Nanobody variants against a Carnobacterium protein

The target is a glyoxalase/bleomycin resistance/dioxygenase superfamily protein from Carnobacterium.

Target sequence: MTVQLTTFLSMNGRAKEAISFYQEYLEAKVLFIKNYVELKEMDPTFEFIEAEANYIAHSVLEIGGGMLMVADEIMSANKKEIIGTNFSLCITGEVEEIKKMYAKLNTHPNVKIVIPLEPNIFGNAYGIVEDPFGITIQLVNEKQAKK

Starting nanobody, numbered sequentially along the chain: QVQLVESGGALVQPGGSLRLSCAASGFTSDNYVMRWYRQAPGKEREWVAAIDIKYDVTTYEDSVKGRFTISRDDARNTVYLQMNSLKPEDTAVYYCAAPEIINGEYIYSAEQIDHWGQGTQVTVSS

The predicted pose of the binder on its target:
């Protein structure tokens, strides 16, 4: 199969901050990043104001084996920022890695605990947080309790 | 009941060092987070550093990285903030806080109640 699915997060001016957060708290690695200035060099018809010079036009992060795109462009026709509530990122991994990632996330004052990390029918570690940018993140151990 | 008491605030010169303490009582386990905040006159309270007591995971606000170190004692009831290379902009009342997570009003929701200490004054001035 040659089709690939990748999640895109729209940050409306906060993408640089979000990328730094994902690097520190989710151990993300930046594979590619380009700001608005660099985009204009590739496409002279692209326009932005000086205050937006450091906005992120495109970035690709790797978290474990997964990919995440983060940028500042608002993906709606009316340019209204919409913070979604009907989706989440789901991070799966070994139970101690998940517990340690949750513990680090929980140290951040603008991370909100939605469901505290605890054992449940999905596994030995299950919890839900909202990150400082309004993204819901589920943390789940990869292996479920043996049935 | 969780109670938090800060101590160790003082007047120090720029470039100096100071160690703050936050004594905690009322916790029944080591599964909690302790945070340091500070509030300068006329400014909003801002986060400084945090430690997860169980895993000893520490995080810092960017302006204090490399200068401040958060740690705890072996009994896990006192958290320290070692402040080095102090600057006048570090002048503030420093507070420790511990969040408590409780069930929210709706299914799959949670609320956070912060327990706060009374604060300790740090002044960096020549």
């Amino acid at each position: 199969m040659t089709v690939q699915l990748t999640t895109f997060l729209s940050m409306n001016g906060r993408a640089k901050e979000a990328i730094s957060f994902y690097q520190e708290y989710l151990e993300a690695k930046v594979l590619f990043i380009k700001n608005y200035v660099e985009l204009k060099e590739m496409d002279p018809t692209f326009e932005f104001i000086e205050a937006e010079a450091n906005y992120i036009a495109h970035s690709v992060l790797e978290i474990g084996g997964g990919m995440l795109m983060v940028a500042d462009e608002i993906m709606s026709a009316n340019k209204k920022e919409i913070i979604g509530t009907n989706f989440s990122l789901c991070i799966t991994g070994e139970v101690e890695e998940i517990k340690k990632m949750y513990a680090k996330l929980n140290t951040h004052p603008n991370v909100k605990i939605v469901i505290p990390l605890e054992p449940n029918i999905f596994g030995n570690a299950y919890g839900i947080v909202e990150d400082p940018f309004g993204i819901t993140i589920q943390l789940v151990n990869e292996k479920q309790a043996k049935k | 009941q969780v109670q938090l008491v800060e101590s160790g605030g003082a007047l120090v010169q720029p470039g100096g060092s100071l160690r703050l303490s936050c004594a905690a009582s009322g916790f029944t386990s080591d599964n909690y987070v302790m945070r340091w905040y500070r509030q300068a006159p006329g400014k909003e309270r801002e986060w400084v550093a945090a430690i997860d007591i169980k895993y000893d995971v520490t995080t810092y606000e960017d302006s204090v990285k490399g200068r401040f170190t958060i740690s705890r004692d072996d009994a896990r009831n006192t958290v320290y903030l070692q402040m080095n290379s102090l600057k006048p902009e570090d002048t503030a009342v420093y507070y420790c806080a511990a969040p408590e997570i409780i069930n929210g009003e709706y299914i799959y929701s949670a609320e956070q109640i912060d327990h706060w200490g009374q604060g300790t004054q740090v002044t960096v001035s020549s």

All structures and binding outcomes here are predicted by a model, and none has been measured experimentally.

1. Problem: In the binder's CDR1, Val33 rests against target Asn106, while Arg35 hydrogen-bonds to the backbone of target Asn106 and Thr107 and lies against Pro109. Is predicted binding impaired by V33Y+R35L? Solution: Yes, severely, and the starting design stays as the parent. The model cannot place the variant with confidence. Tyrosine may crowd the target helix, and leucine cannot offer its backbone a polar partner, but either change could be responsible.

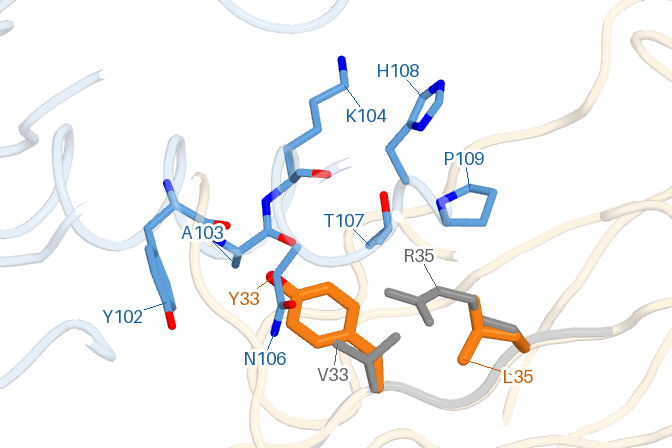
V33Y+R35L laid onto the parent's pose, with old side chains in gray, new ones in orange and target residues, including Asn106, Thr107 and Pro109, in blue. The close-ups each come from a single predicted structure, whose polar contacts are dashed; the description keeps to bonds found in a majority of the models.

2. Problem: Binder Thr59, in CDR2, touches target Tyr25, Lys104 and Thr107, hydrogen-bonding to the last. Ala110, in CDR3, sits against target Val114, and their backbones share a hydrogen bond. Which way does T59Q+A110L shift predicted affinity? Solution: Downward; it is expected to drop steeply. No reliable pose emerges. Both replacements are larger, so crowding at either site is plausible.

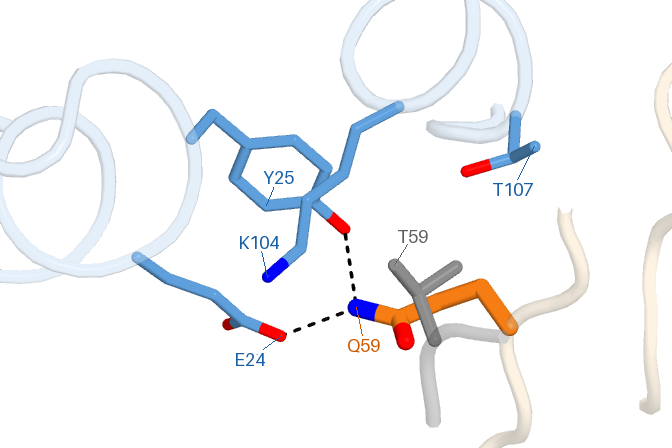
T59Q beside target Glu24, Tyr25, Lys104 and Thr107.

3. Problem: R35F replaces the binder arginine that bonds to the backbone of target Asn106 and Thr107. Which is predicted to bind more tightly, the variant or the parent? Solution: The parent, by far. This change alone leaves the binder without a dependable placement. Backbone carbonyls at the end of a helix welcome a positive group, and a rigid, uncharged ring is probably a poor substitute.

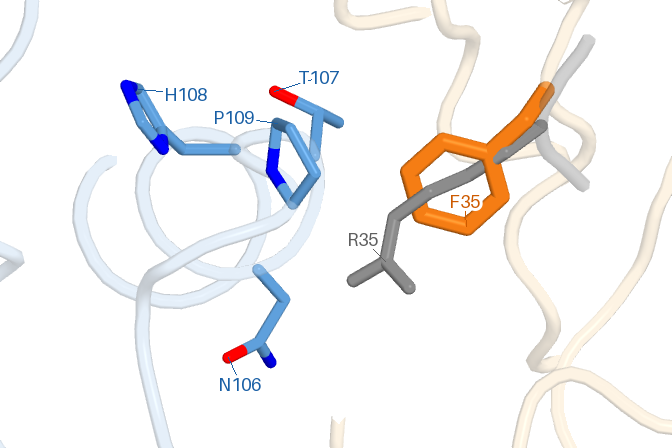
R35F with target Asn106, Thr107, His108 and Pro109.

4. Problem: Binder Val33 touches target Asn106, and binder Thr59 sits among target Tyr25, Lys104 and Thr107. Is V33T+T59R predicted to be a better binder, a worse one or equivalent? Solution: A much worse binder in the model, with no trustworthy pose. Threonine makes a nonpolar contact more polar, while arginine brings length and positive charge near target Lys104. Their effects cannot be separated here.

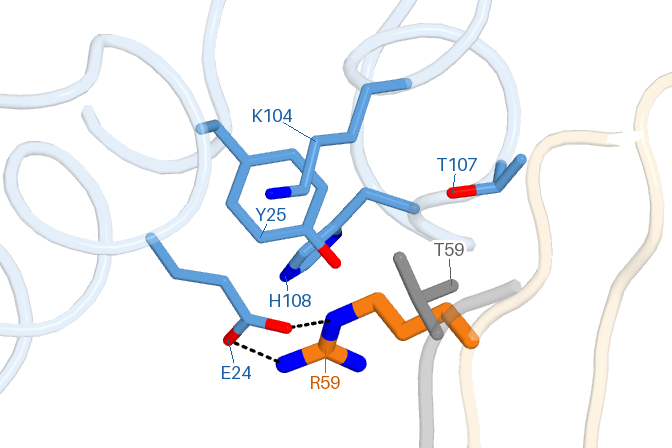
T59R among target Glu24, Tyr25, Lys104, Thr107 and His108.

5. Problem: Binder Arg35 meets the target backbone at Asn106 and Thr107, and Asp52 in CDR2 lies against target Ala103. Would you label R35D+D52W a gain, a loss or neutral for predicted binding? Solution: A large predicted loss. The geometry of the complex becomes uncertain. Aspartate may repel the carbonyl oxygens that arginine suits, and tryptophan may be too large to fit against the helix.

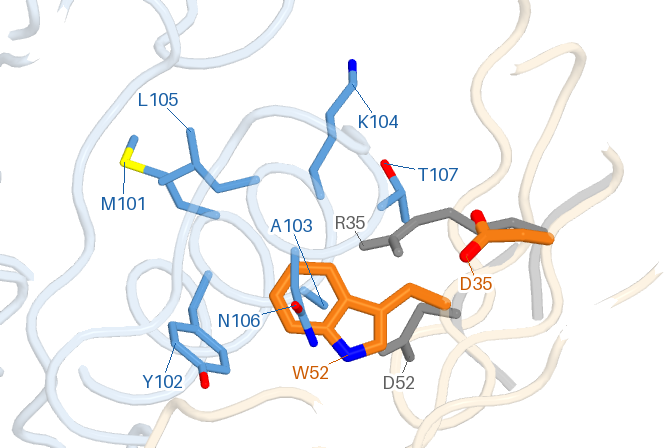
R35D+D52W laid onto the parent's pose, along target residues Met101 to Thr107.

6. Problem: Binder Arg35 reaches target Asn106, Thr107 and Pro109. Is predicted binding impaired by R35K? Solution: No, it is predicted to be roughly preserved, and the parent is kept. Lys35 only grazes the target from Asn106 to Pro109, while binder Val33 gains contact with target Thr107. Arginine's particular hydrogen bonds thus seem dispensable, and a long, positively charged side chain may be what matters.

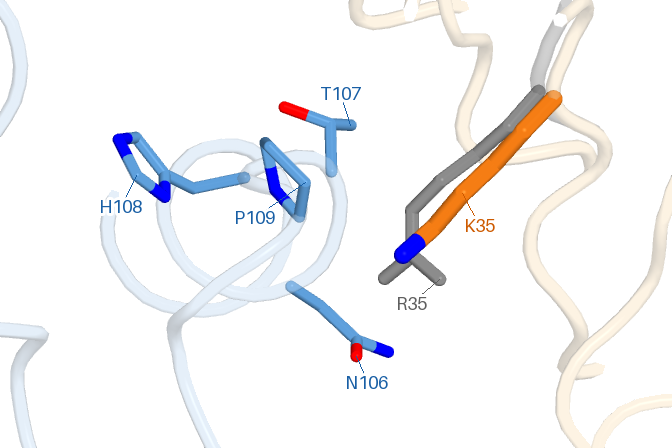
R35K near target Asn106, Thr107, His108 and Pro109.

7. Problem: Binder Tyr55, in CDR2, lies against Lys99 and Ala103 of the target helix. In which direction does Y55N move predicted affinity? Solution: Downward; affinity is expected to fall. The model no longer settles on a pose. Short, polar asparagine probably cannot cover the nonpolar surface offered by alanine and the lysine's carbon chain.

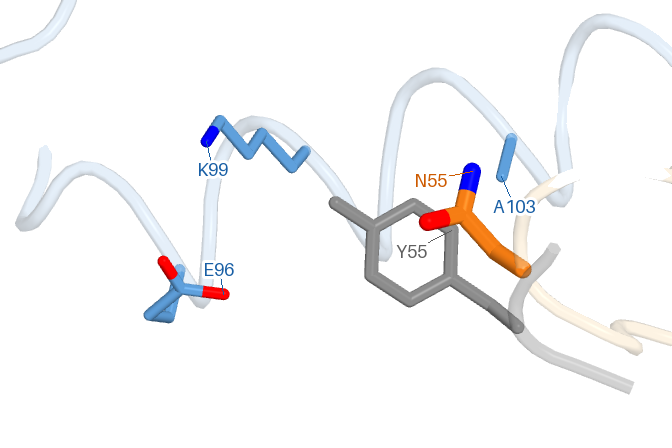
Y55N with target Glu96, Lys99 and Ala103.

8. Problem: Binder Thr59 hydrogen-bonds to target Thr107, and Tyr108 in CDR3 leans on target Ile115. Between T59V+Y108N and the parent, which has the tighter modelled binding? Solution: The parent, by a wide margin. The variant cannot be positioned reliably. Valine keeps threonine's shape but lacks its hydroxyl, and asparagine gives up an aromatic surface, so either loss might explain the result.

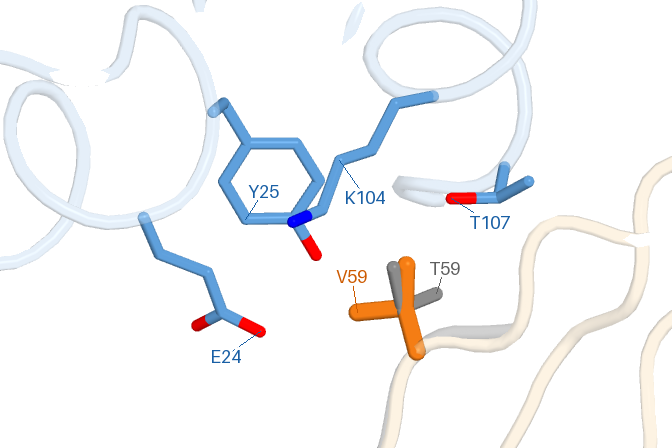
T59V laid onto the parent's pose, near target Glu24, Tyr25, Lys104 and Thr107.

9. Problem: Binder Ala110 touches target Val114 and pairs with its backbone. Does A110V make a better, worse or equivalent binder in the model? Solution: A better predicted binder, which becomes the parent. Val110 gives up the Val114 contact and hydrogen bond and settles against target Ile113 and Pro116. Covering these hydrophobic side chains apparently outweighs the lost bond in this setting.

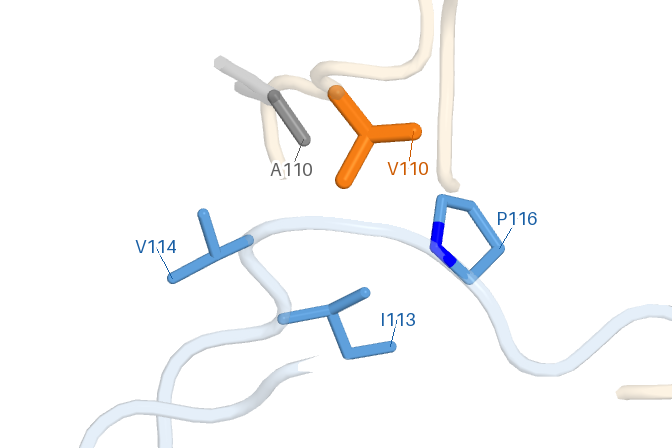
A110V beside target Ile113, Val114 and Pro116.

10. Problem: In the new parent, binder Val33 contacts target Asn106 and Thr107, and Ser109 in CDR3 just brushes target Val114. Is V33Y+S109F a predicted gain, a loss or neutral? Solution: A heavy loss of predicted binding, with no convincing pose. Tyr33 also features in step 1, which suggests that there is little room against the helix, though neither step tests it alone.

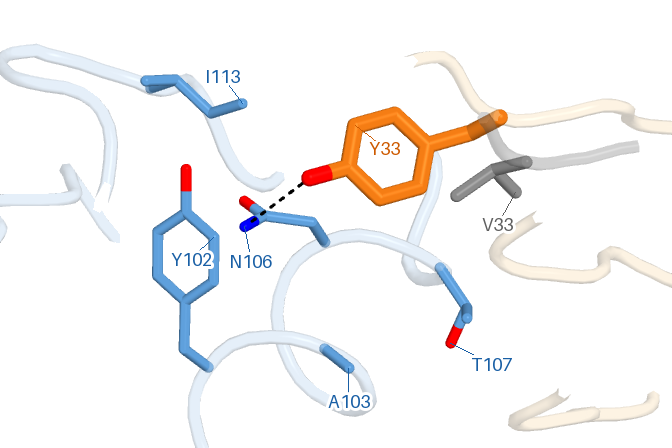
V33Y among target Tyr102, Ala103, Asn106, Thr107 and Ile113.

11. Problem: Binder Thr59 bonds to target Thr107 beside Tyr25 and Lys104, and binder Val110 covers target Ile113 and Pro116. Does T59L+V110Y impair predicted binding? Solution: Yes, greatly. The binder's placement is left in doubt. Leucine removes a hydroxyl and both changes add bulk, so, as in step 2, one or both sites may be overfilled.

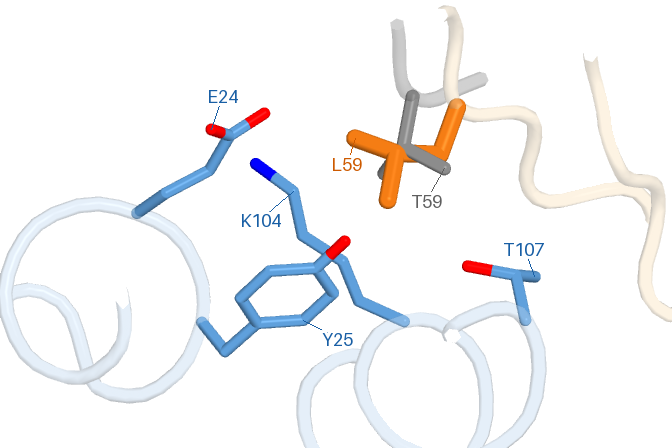
T59L with target Glu24, Tyr25, Lys104 and Thr107.

12. Problem: In the binder's CDR2, Ile51 scarcely reaches target Thr107, while Tyr55 rests on target Lys99 and Ala103. Where does I51P+Y55R send predicted affinity? Solution: Sharply downward. The model finds no arrangement it can support. Proline may distort the binder's backbone, and arginine may be repelled by target Lys99.

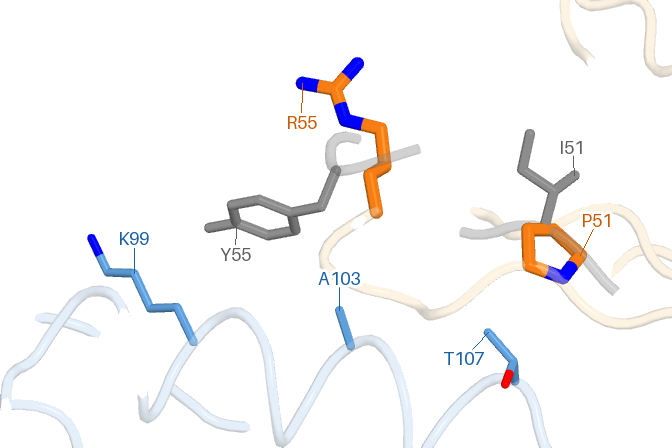
I51P+Y55R laid onto the parent's pose, with target Lys99, Ala103 and Thr107.

13. Problem: In CDR3, binder Ile101 meets target Ile113, and binder Ser109 lightly touches target Val114. Which is expected to hold the target more tightly, I101V+S109F or the parent? Solution: The parent, by a long way. Val101 hardly reaches target Ile113, although Phe109 now sits against target Val114. The shortened hydrophobic contact may be costly, or the new ring may disturb the loop. Gaining a contact does not guarantee an improvement.

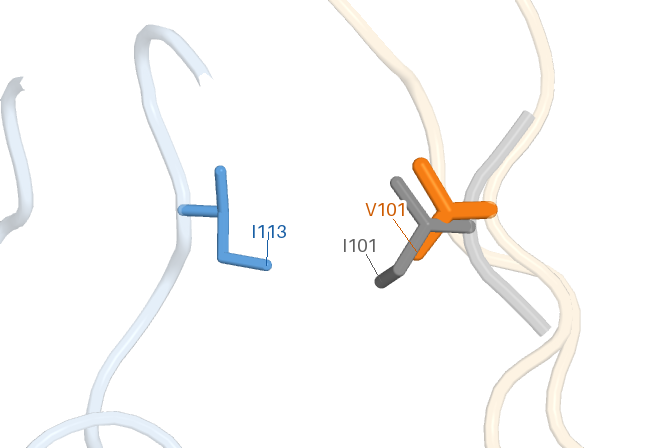
I101V next to target Ile113.

14. Problem: Binder Thr59 contacts target Tyr25, Lys104 and Thr107, whereas Ile107 in CDR3 has no lasting contact with the target. How does the model judge T59S+I107G: better, worse or equivalent? Solution: It predicts a better binder, and both changes join Val110 in the parent. Ser59 keeps the Tyr25 contact and the hydrogen bond to target Thr107, though it no longer presses against Lys104 or Thr107. The backbone of binder Thr58 gains a hydrogen bond to target Lys104, and Gly107 makes no persistent contact. The smaller serine may let the neighboring backbone approach, or glycine may relax CDR3, so neither can take sole credit.

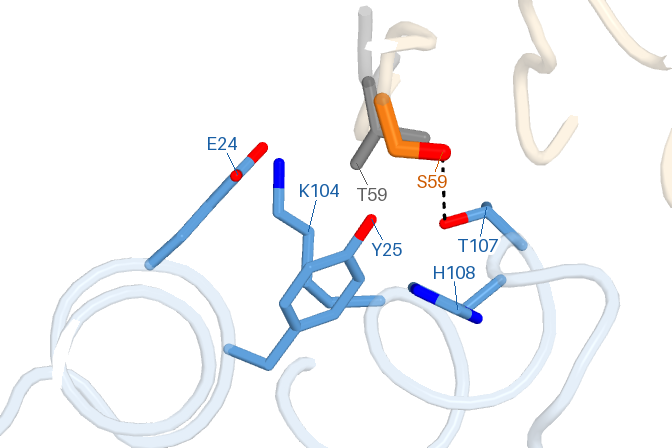
T59S among target Glu24, Tyr25, Lys104, Thr107 and His108.

15. Problem: Binder Tyr55 still lies on target Lys99 and Ala103. Should Y55K be labelled a gain, a loss or neutral for predicted binding? Solution: A large predicted loss. Lys55 finds no stable partner and the binder shifts. Its Asp52 and Val57 leave target Ala103, its Glu105 meets target Pro119, and its Tyr106 meets target Val95 and Lys99. Swapping a ring for a positive charge beside Lys99 probably dislodges this part of CDR2.

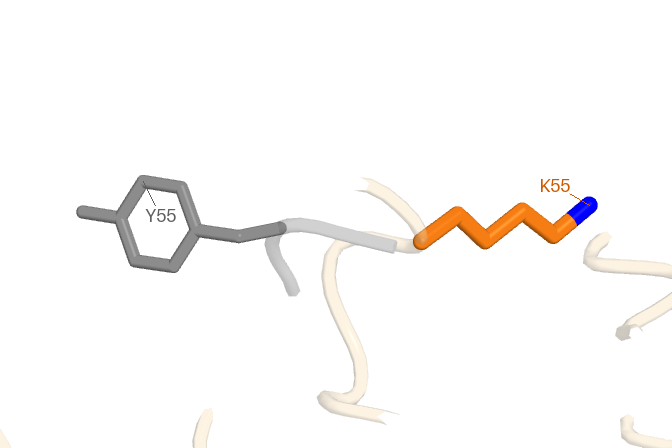
Y55K with the parent laid onto the variant's pose and no target residue near enough to draw.

16. Problem: In the parent, binder Tyr55 touches target Lys99 and Ala103, and binder Val110 touches target Pro116. Is predicted binding impaired by Y55L+V110A? Solution: Not at all; it is predicted to be enhanced, and both changes are kept. Leu55 rests on target Lys99. Ala110 contacts target Ile113 and Pro116 and regains the backbone hydrogen bond to Val114. Leucine plausibly suits the lysine's carbon chain, while alanine now combines that bond with the contacts valine makes in step 9. Since alanine fares worse than valine there, either the surroundings have altered the preference or leucine more than offsets a cost.

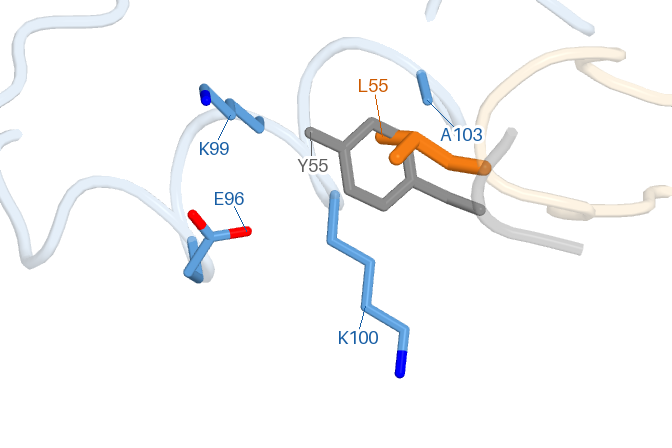
Y55L beside target Glu96, Lys99, Lys100 and Ala103.

The best design overall comes from step 16 and differs from the start by Y55L+T59S+I107G. It is predicted to bind far better than the start, with moderate confidence in the modelled interface.

Final sequence: QVQLVESGGALVQPGGSLRLSCAASGFTSDNYVMRWYRQAPGKEREWVAAIDIKLDVTSYEDSVKGRFTISRDDARNTVYLQMNSLKPEDTAVYYCAAPEIINGEYGYSAEQIDHWGQGTQVTVSS

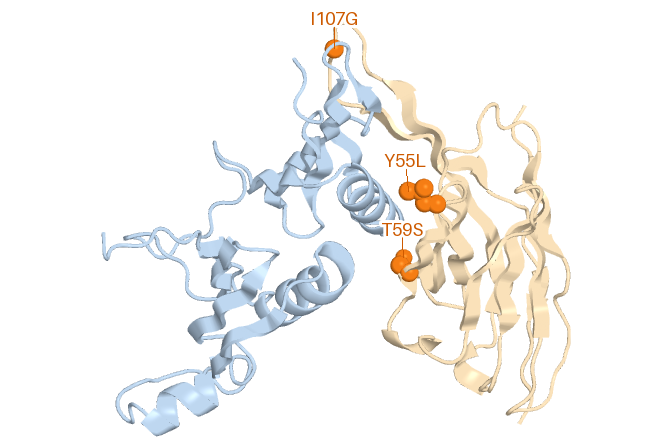
The whole final complex, with the target in pale blue, the binder in pale orange and side chains that differ from the start as orange spheres.

The predictions favor a binder that covers the target helix from Lys99 to Thr107 and reaches along the following loop and strand to Pro116. At the helix end, binder position 35 does best with a long, positive side chain, either arginine or lysine. Along the helix, position 55 appears to prefer a hydrophobic one, leucine or tyrosine, against target Lys99. Position 59 seems to want a small hydroxyl-bearing residue that bonds to target Thr107, though it is never changed alone. At the strand, compact alanine or valine suits position 110, facing target Ile113, Val114 and Pro116.

Around these sites, the favored design keeps binder Val33 on target Asn106, Trp47 on Pro109, Ala50 on Thr107, and Asp52 and Val57 on Ala103, with the backbone of binder Thr58 bonded to target Lys104. Binder Lys65 forms a salt bridge with target Glu24, although the like-charged binder Asp62 is also close by.

The predictions argue most directly against phenylalanine at binder position 35 and asparagine or lysine at 55. Paired changes suggest, less firmly, avoiding leucine or aspartate at 35, bulk at 33, 52, 59, 109 or 110, loss of the hydroxyl at 59, and proline at 51.